# Designing a minibinder against CD-NTase-associated protein 12

The target is the bacterial CD-NTase-associated protein 12/Pycsar effector protein TIR domain-containing protein.

Target sequence: MNEKVFIVHGQDEAAKLAVARFVDKVGPNLEPVVLDEQPSEGRTIIHKFKEHAAEACFAVVLLTPDDVGGPKDKPDERNLRARQNVVLELGYFLSELEPERVCVLYKEGVELPSDIYGLVYVPMDRFDGWQLKLAREMKAAGLSIDLNRLF

Starting binder: SSRKELSDVIAEMEENEDYDSSSTLKKLLSIAAKAKKKSDSESIRVYRAIAVILRFLFGMDESFIDSLAQ

Predicted starting complex, target first:
Amino acid sequence: MNEKVFIVHGQDEAAKLAVARFVDKVGPNLEPVVLDEQPSEGRTIIHKFKEHAAEACFAVVLLTPDDVGGPKDKPDERNLRARQNVVLELGYFLSELEPERVCVLYKEGVELPSDIYGLVYVPMDRFDGWQLKLAREMKAAGLSIDLNRLF
Amino acid sequence: SSRKELSDVIAEMEENEDYDSSSTLKKLLSIAAKAKKKSDSESIRVYRAIAVILRFLFGMDESFIDSLAQ
């Protein structure tokens, strides 16, 4: 039985891969689902979630300044669209999952509303402290996490 | 249900690049008002989801959203 961990992200491919590899490493019974890597032709995250969502799941949402706006950007039409879609996907998971099953990872430069609605915000800096914090959130949600697999 | 209504609006916003901002905002606020009245666990999640969307995409703060979702 594999619980699914949806990894939701706009434009930072390296951060997305790092989260997926971490989930796969510490959760042998977890399936990381990176939705932009699924075979699909322009389908929304909602349609992809419904295709996978027979089981309990967890959502990790990565926010960067490019995803929700940051200083000194000159966004074009595609960048604005990608930013919008990350926020819509966050909203979707917040409506579908108990708040304990959603974790927001954010990079430097994102302006977060302070303490909005009990969301868990975990900074994803160049140090790997986010790994232990994310693992604690997943474990508290009931996911099978083995931190010994990091070492 | 309010959760279904929200997911339909989100899907329209994702699929239709030319959605109308004004009518979409009105839909979101209407769903938020219904969710706030009902106040069960699902409705609280729906309200929270809409508040996040409005905060990040439309720049509204929580107190403004609360005042409009009556």
């Amino acid at each position: 039985m594999n619980e699914k961990v949806f990894i939701v992200h706009g434009q930072d491919e390296a951060a997305k891969l790092a989260v997926a590899r971490f989930v796969d490493k510490v959760g042998p019974n977890l399936e990381p689902v990176v939705l932009d890597e699924q075979p699909s032709e322009g389908r929304t995250i909602i349609h992809k979630f419904k295709e996978h969502a027979a089981e309990a799941c967890f959502a990790v949402v990565l926010l960067t300044p490019d995803d929700v706006g940051g200083p000194k950007d000159k966004p074009d039409e595609r960048n604005l669209r990608a930013r919008q879609n990350v926020v819509l996907e966050l909203g979707y998971f917040l409506s579908e999952l108990e708040p304990e099953r959603v974790c927001v990872l954010y990079k430097e430069g994102v302006e977060l509303p302070s303490d909005i609605y009990g969301l868990v915000y975990v900074p994803m800096d160049r140090f790997d402290g986010w790994q232990l914090k994310l693992a604690r959130e997943m474990k508290a949600a009931g996911l099978s996490i083995d931190l010994n697999r990091l070492f | 249900s309010s959760r279904k209504e929200l997911s339909d609006v989100i899907a329209e916003m994702e699929e239709n690049e030319d959605y109308d901002s004004s009518s979409t905002l009105k839909k979101l606020l209407s769903i938020a008002a219904k969710a706030k009245k009902k106040s069960d666990s699902e409705s609280i999640r729906v309200y929270r989801a809409i508040a996040v969307i409005l905060r990040f995409l439309f720049g509204m703060d929580e107190s403004f959203i609360d005042s409009l979702a009556q």

Nothing here has been tested at the bench: all structures and changes in binding are a model's predictions.

## R3Y and E62D

What do R3Y and E62D do to the starting binder, our first template? They are predicted to impair binding. In helix 1, R3 forms a salt bridge with target E96, which uncharged tyrosine cannot keep. In helix 4, E62 rests on target Y117, while the shorter aspartate finds no steady partner. Either loss could matter.

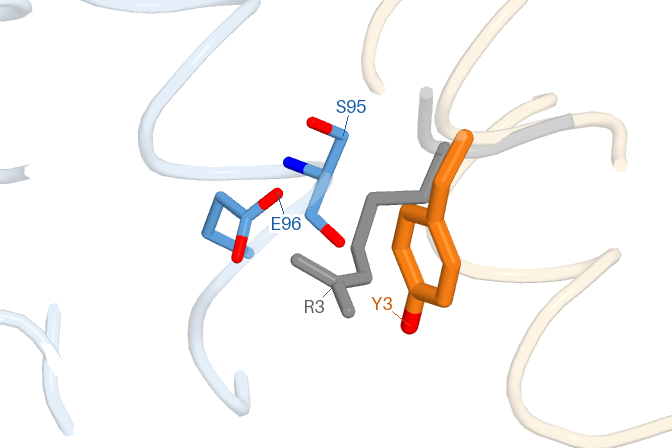
R3Y near target S95 and E96, with the old side chain gray, the new one orange and target residues blue. Dashes in these pictures mark polar contacts in a single prediction; the text counts only contacts that most of the models share.

## E14D and L57M

How does the template take E14D with L57M? Predicted binding is much weaker. Shortening residue 14 in helix 1 costs its contact with target L88 and a hydrogen bond to the backbone of target R81. In helix 3, methionine keeps leucine's partners, so suspicion leans toward E14D, though neither mutation is isolated.

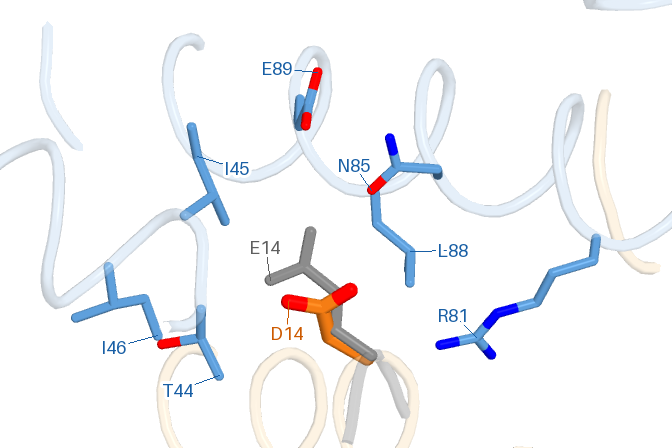
E14D beside target T44, R81, L88 and E89.

## L57R

Does L57R alone make a difference? Predicted binding hardly moves, and the template stays. Leucine lies against target Q84, V87 and L88, whereas arginine only grazes L88. A new hydrogen bond from binder S41 to target E98 may compensate.

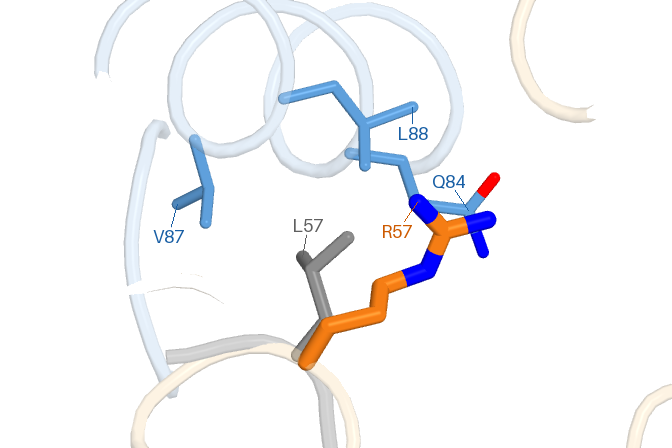
L57R with target Q84, V87 and L88.

## A11F

What about a larger side chain in helix 1, A11F? This is predicted to improve binding, and the mutant becomes the template. Alanine scarcely reaches target I46, but phenylalanine settles against I46, F49, K50 and Y92. The ring probably helps by burying a largely hydrophobic patch that alanine leaves open.

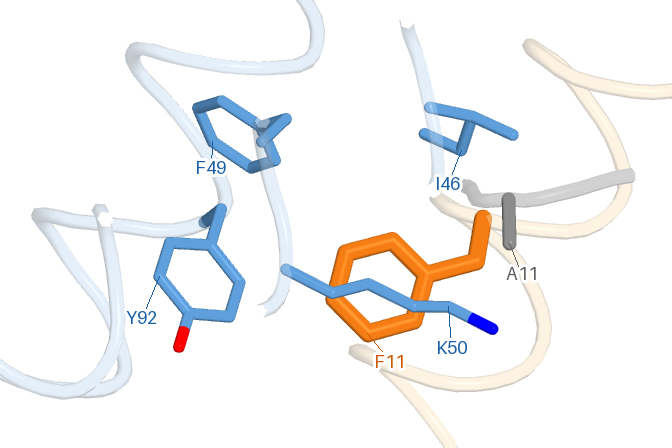
A11F among target I46, F49, K50 and Y92.

## S7A, F11M and R55Q

What follows from S7A, F11M and R55Q together? Predicted binding is about level, so none is kept. Residue 7 still touches target Y92, and residue 55, in helix 3, still touches target P113. Methionine trades the ring's patch for target I46 and H47, suggesting that position 11 has some latitude.

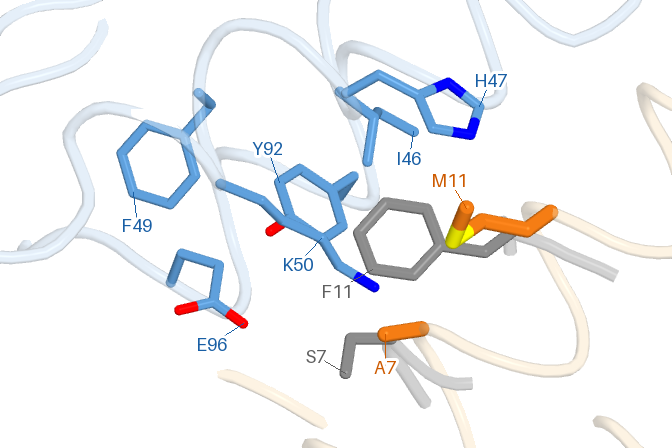
F11M and S7A near target I46, H47, F49 and Y92.

## I10F and R45V

Suppose we pair I10F with R45V? The mutant is predicted to impair binding severely, and no reliable complex emerges. In the template, I10 fits against target L88 and Y92, where a ring might crowd. R45, in helix 3, forms a salt bridge with target E98 and hydrogen-bonds to the S95 backbone, neither of which a valine side chain can do.

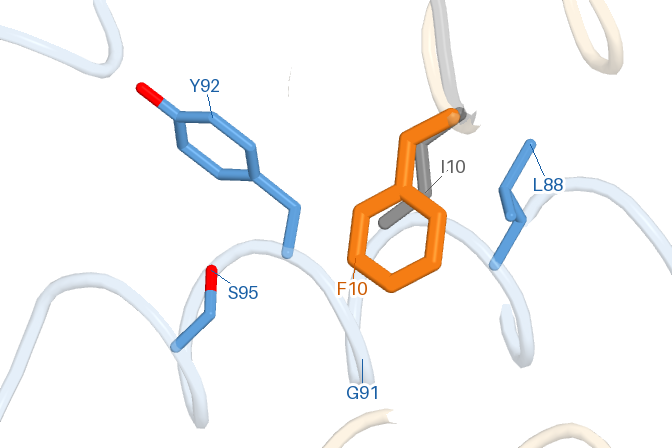
I10F near target L88, G91, Y92 and S95.

## R45K, I53H and F56V

How does helix 3 respond to R45K, I53H and F56V? Predicted binding is far weaker, with the binder's placement uncertain. Lysine retains the charge but not arginine's hydrogen-bonding geometry. Histidine brings polarity where I53 meets target L88 and G91, and valine shrinks the side chain covering target L63, V87 and P113. Any of these could contribute.

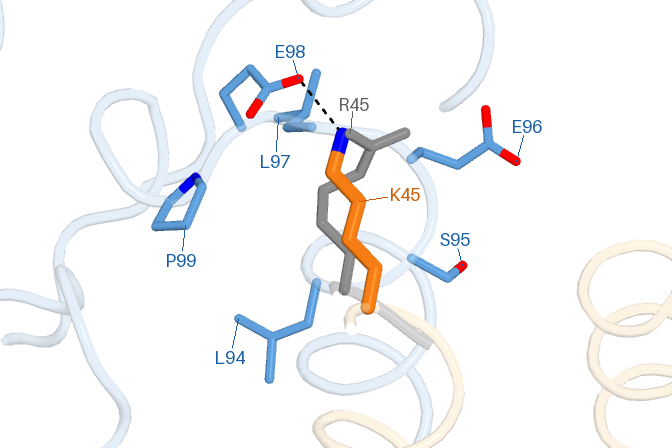
R45K near target S95 and E98.

## R55K

Is R55K an even exchange? Roughly so, as predicted binding is unchanged, and the template stands. Arginine leans on target P113, while lysine merely brushes target E111. Arginine's contact therefore seems to contribute little.

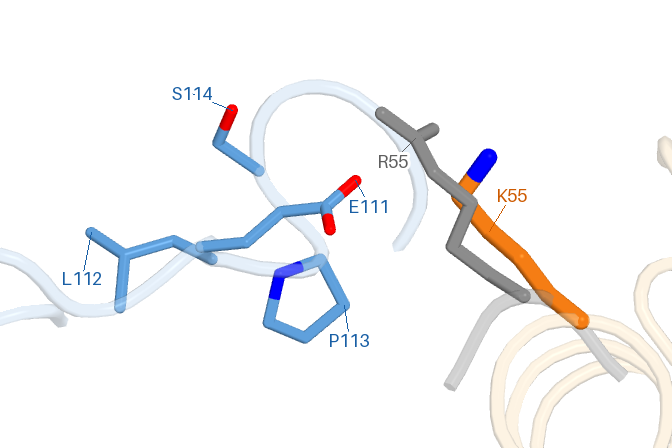
R55K beside target E111, L112, P113 and S114.

## Y47F, I53M and E62L

Where do Y47F, I53M and E62L leave us? Predicted binding stays much the same, and they are set aside. Residue 47, in helix 3, remains peripheral. Methionine keeps target G91 but loses L88, while leucine at 62 reaches target Y117, which glutamate no longer holds in this template. Loss and gain may cancel.

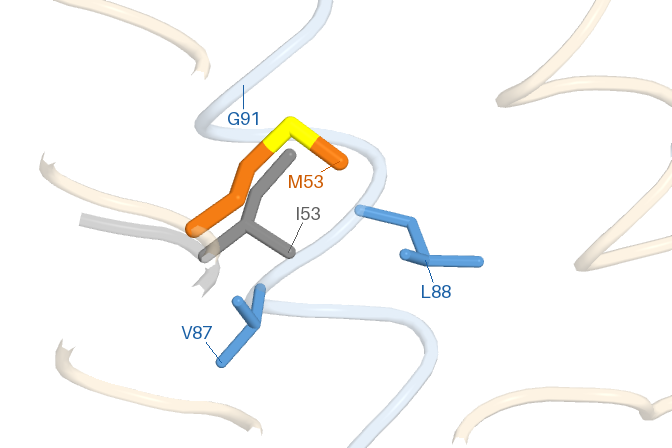
I53M with target V87, L88 and G91.

## E14M and R55Q

What comes of combining E14M and R55Q? Predicted binding is stronger, giving a new template. E14 sits near the like charge of target E89; methionine removes that repulsion, keeps target I46 and L88, and adds F49. Q55 now hydrogen-bonds to target E111 and the backbone of L112 and S114. It made no such bonds in the earlier mutant carrying R55Q, so the credit cannot be divided.

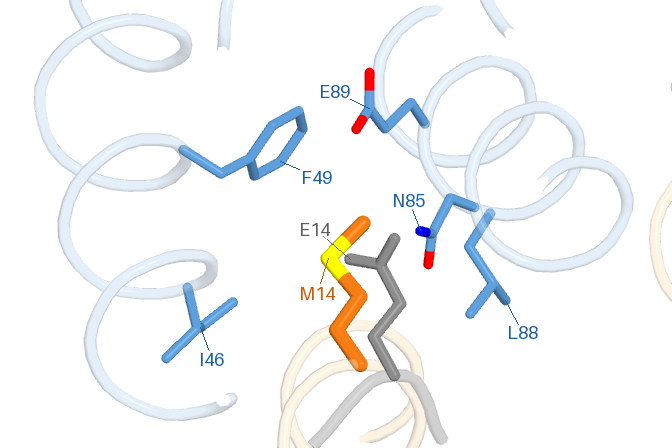
E14M among target I46, F49, L88 and E89.

## R3Y, L6N and F56D

What is the effect of R3Y, L6N and F56D? They are predicted to impair binding greatly. N6, in helix 1, gains a hydrogen bond to target S95, and D56 a salt bridge with target R83. But residue 3 loses its salt bridge, and residue 56 leaves target E111, L112 and P113. The new polar contacts apparently cannot repay those losses.

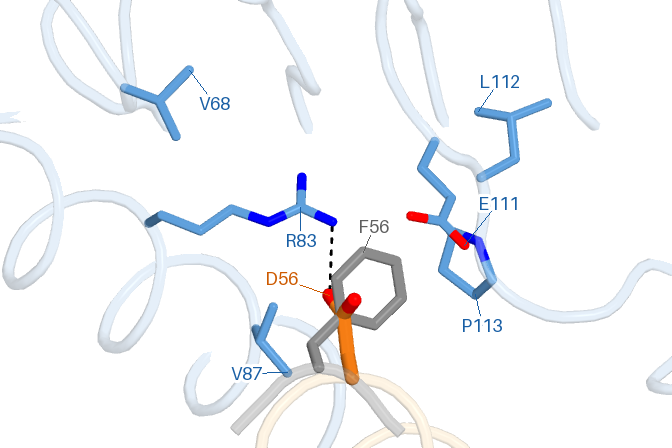
F56D near target R83, V87, L112 and P113.

## R45T and L57Y

And if we make R45T with L57Y? Predicted binding becomes much weaker. Threonine is too short to keep arginine's links to target S95 and E98, while tyrosine retains leucine's partners. Binder R3 also loses its salt bridge. Losing R45 is a plausible cause, but the added bulk at 57 could share the blame.

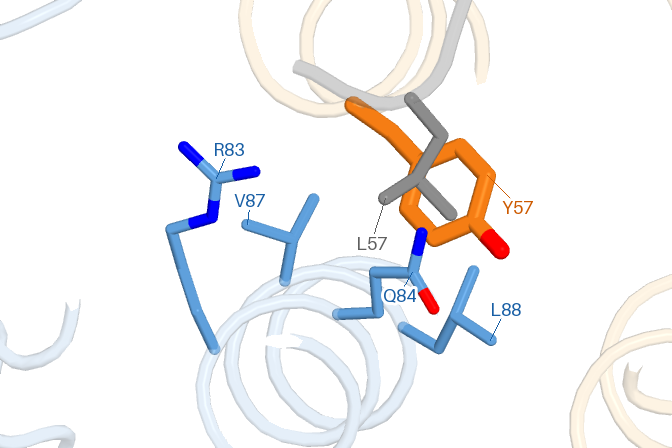
L57Y beside target Q84, V87 and L88.

## F56M, F58N and E62P

How do F56M, F58N and E62P fare? The trio is predicted to improve binding and passes into the template. Methionine preserves phenylalanine's packing against target V87, E111, L112 and P113, and residue 58 has no steady target partner either way. Proline nestles against target S114, I116 and Y117, where glutamate made only glancing contact. That closer fit may help, though no mutant tests it alone.

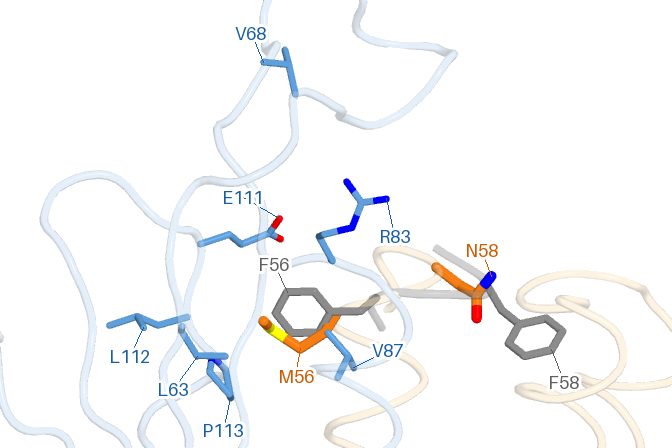
F56M and F58N near target V87, E111, L112 and P113.

## R3K, R48Y and L57R

What happens with R3K, R48Y and L57R? Predicted binding is weaker. Lysine keeps the salt bridge to target E96. Tyrosine at 48, in helix 3, gives up target L119 and arginine's hydrogen bond to the Y117 backbone, and R57 loses target V87 and L88. Because L57R was neutral in an earlier template, R48Y is the likelier cause.

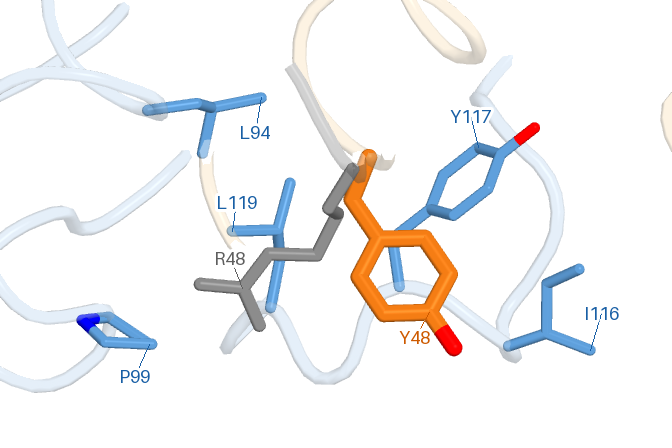
R48Y near target I116, Y117 and L119.

## R48A, L57F and P62F

How do R48A, L57F and P62F compare with the template? This mutant is predicted to impair binding. F57 keeps leucine's partners, but A48 cannot hydrogen-bond to the backbone of target Y117, and F62 only skims target I116. Loosening the hold around Y117 from both positions probably accounts for the decline.

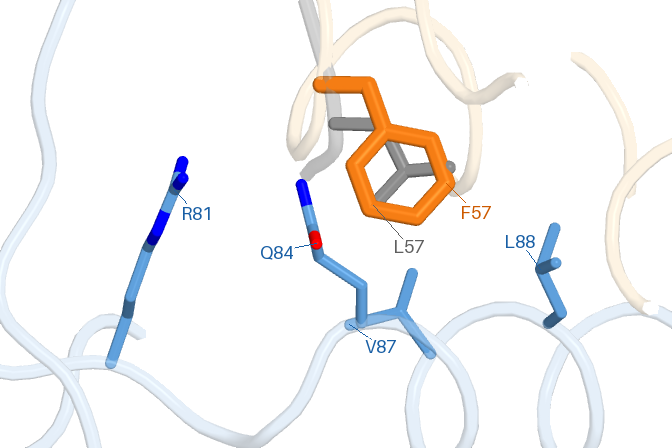
L57F with target Q84, V87 and L88.

## F11Y

Does adding a hydroxyl through F11Y matter? Predicted binding is essentially the same, and phenylalanine stays. Both rings lie against target F49, K50 and Y92, and the hydroxyl finds no hydrogen-bond partner on the target.

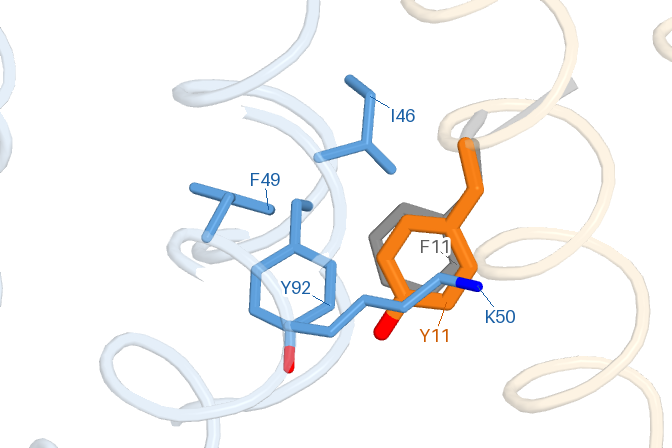
F11Y among target F49, K50 and Y92.

## A49Y and A51L

What if two alanines in helix 3 grow, through A49Y and A51L? Predicted binding is far weaker. A49 tucks against target G91, L94 and S95, whereas tyrosine shifts to L94 and I116. Leucine at 51 loses alanine's contact with target Y117. The helix probably sits too close to the target for such bulk.

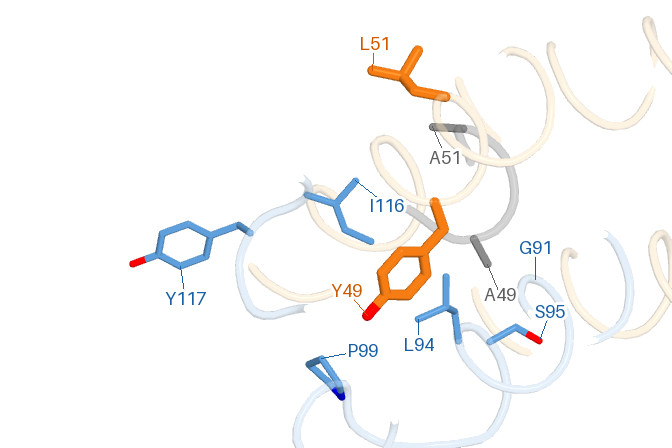
A49Y and A51L near target G91, L94, S95 and Y117.

## A49E

What does A49E do by itself? It is predicted to impair binding sharply. Glutamate loses target G91 and places a charge against L94, while binder R48 loses its hydrogen bond to the Y117 backbone. As with tyrosine, size is a likely problem, perhaps compounded here by burying a charge.

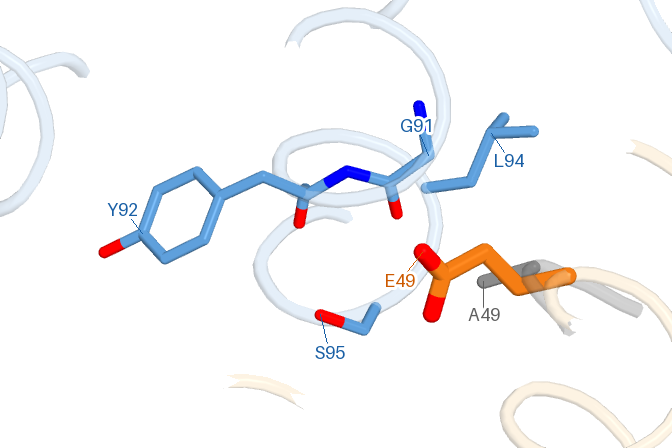
A49E beside target G91, L94 and S95.

## What this target wants

The best design carries A11F, E14M, R55Q, F56M, F58N and E62P. Its modelled interface is confident, and its predicted binding is far stronger than the starting binder's.

Final binder: SSRKELSDVIFEMMENEDYDSSSTLKKLLSIAAKAKKKSDSESIRVYRAIAVILQMLNGMDPSFIDSLAQ

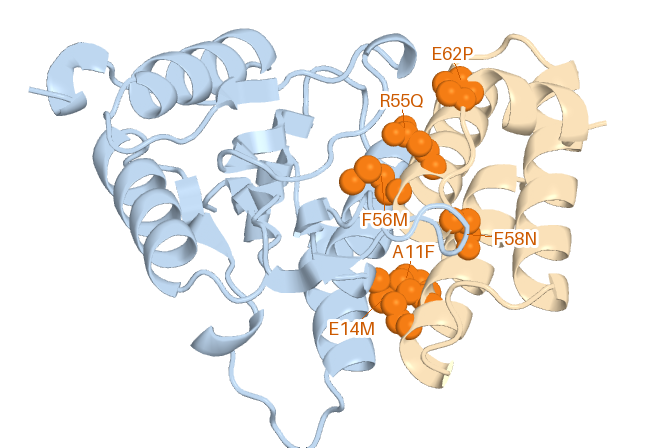
The final complex, with the target pale blue, the binder pale orange and side chains that differ from the start as orange spheres.

The predictions favor a hydrophobic center. Binder I10, V52 and I53 cover the target helix running from L88 to L94, and position 56 suits phenylalanine or methionine against target V87 and P113. Position 11 benefits from a large side chain, with either phenylalanine or tyrosine covering target F49 and Y92. Position 49, facing target G91, should stay small, while position 57 seems more forgiving.

Around that center, the predictions favor a positive charge at binder position 3 for target E96, arginine at 45 for target S95 and E98, and arginine at 48 for the backbone of target Y117. They also favor methionine at 14, glutamine at 55 and proline at 62. All of these preferences at the rim rest on combined mutations and are less certain.

The changes to avoid, by these predictions, are bulk or charge at binder position 49 and, more tentatively, a small or acidic residue at 56 or the loss of arginine at 45 or 48.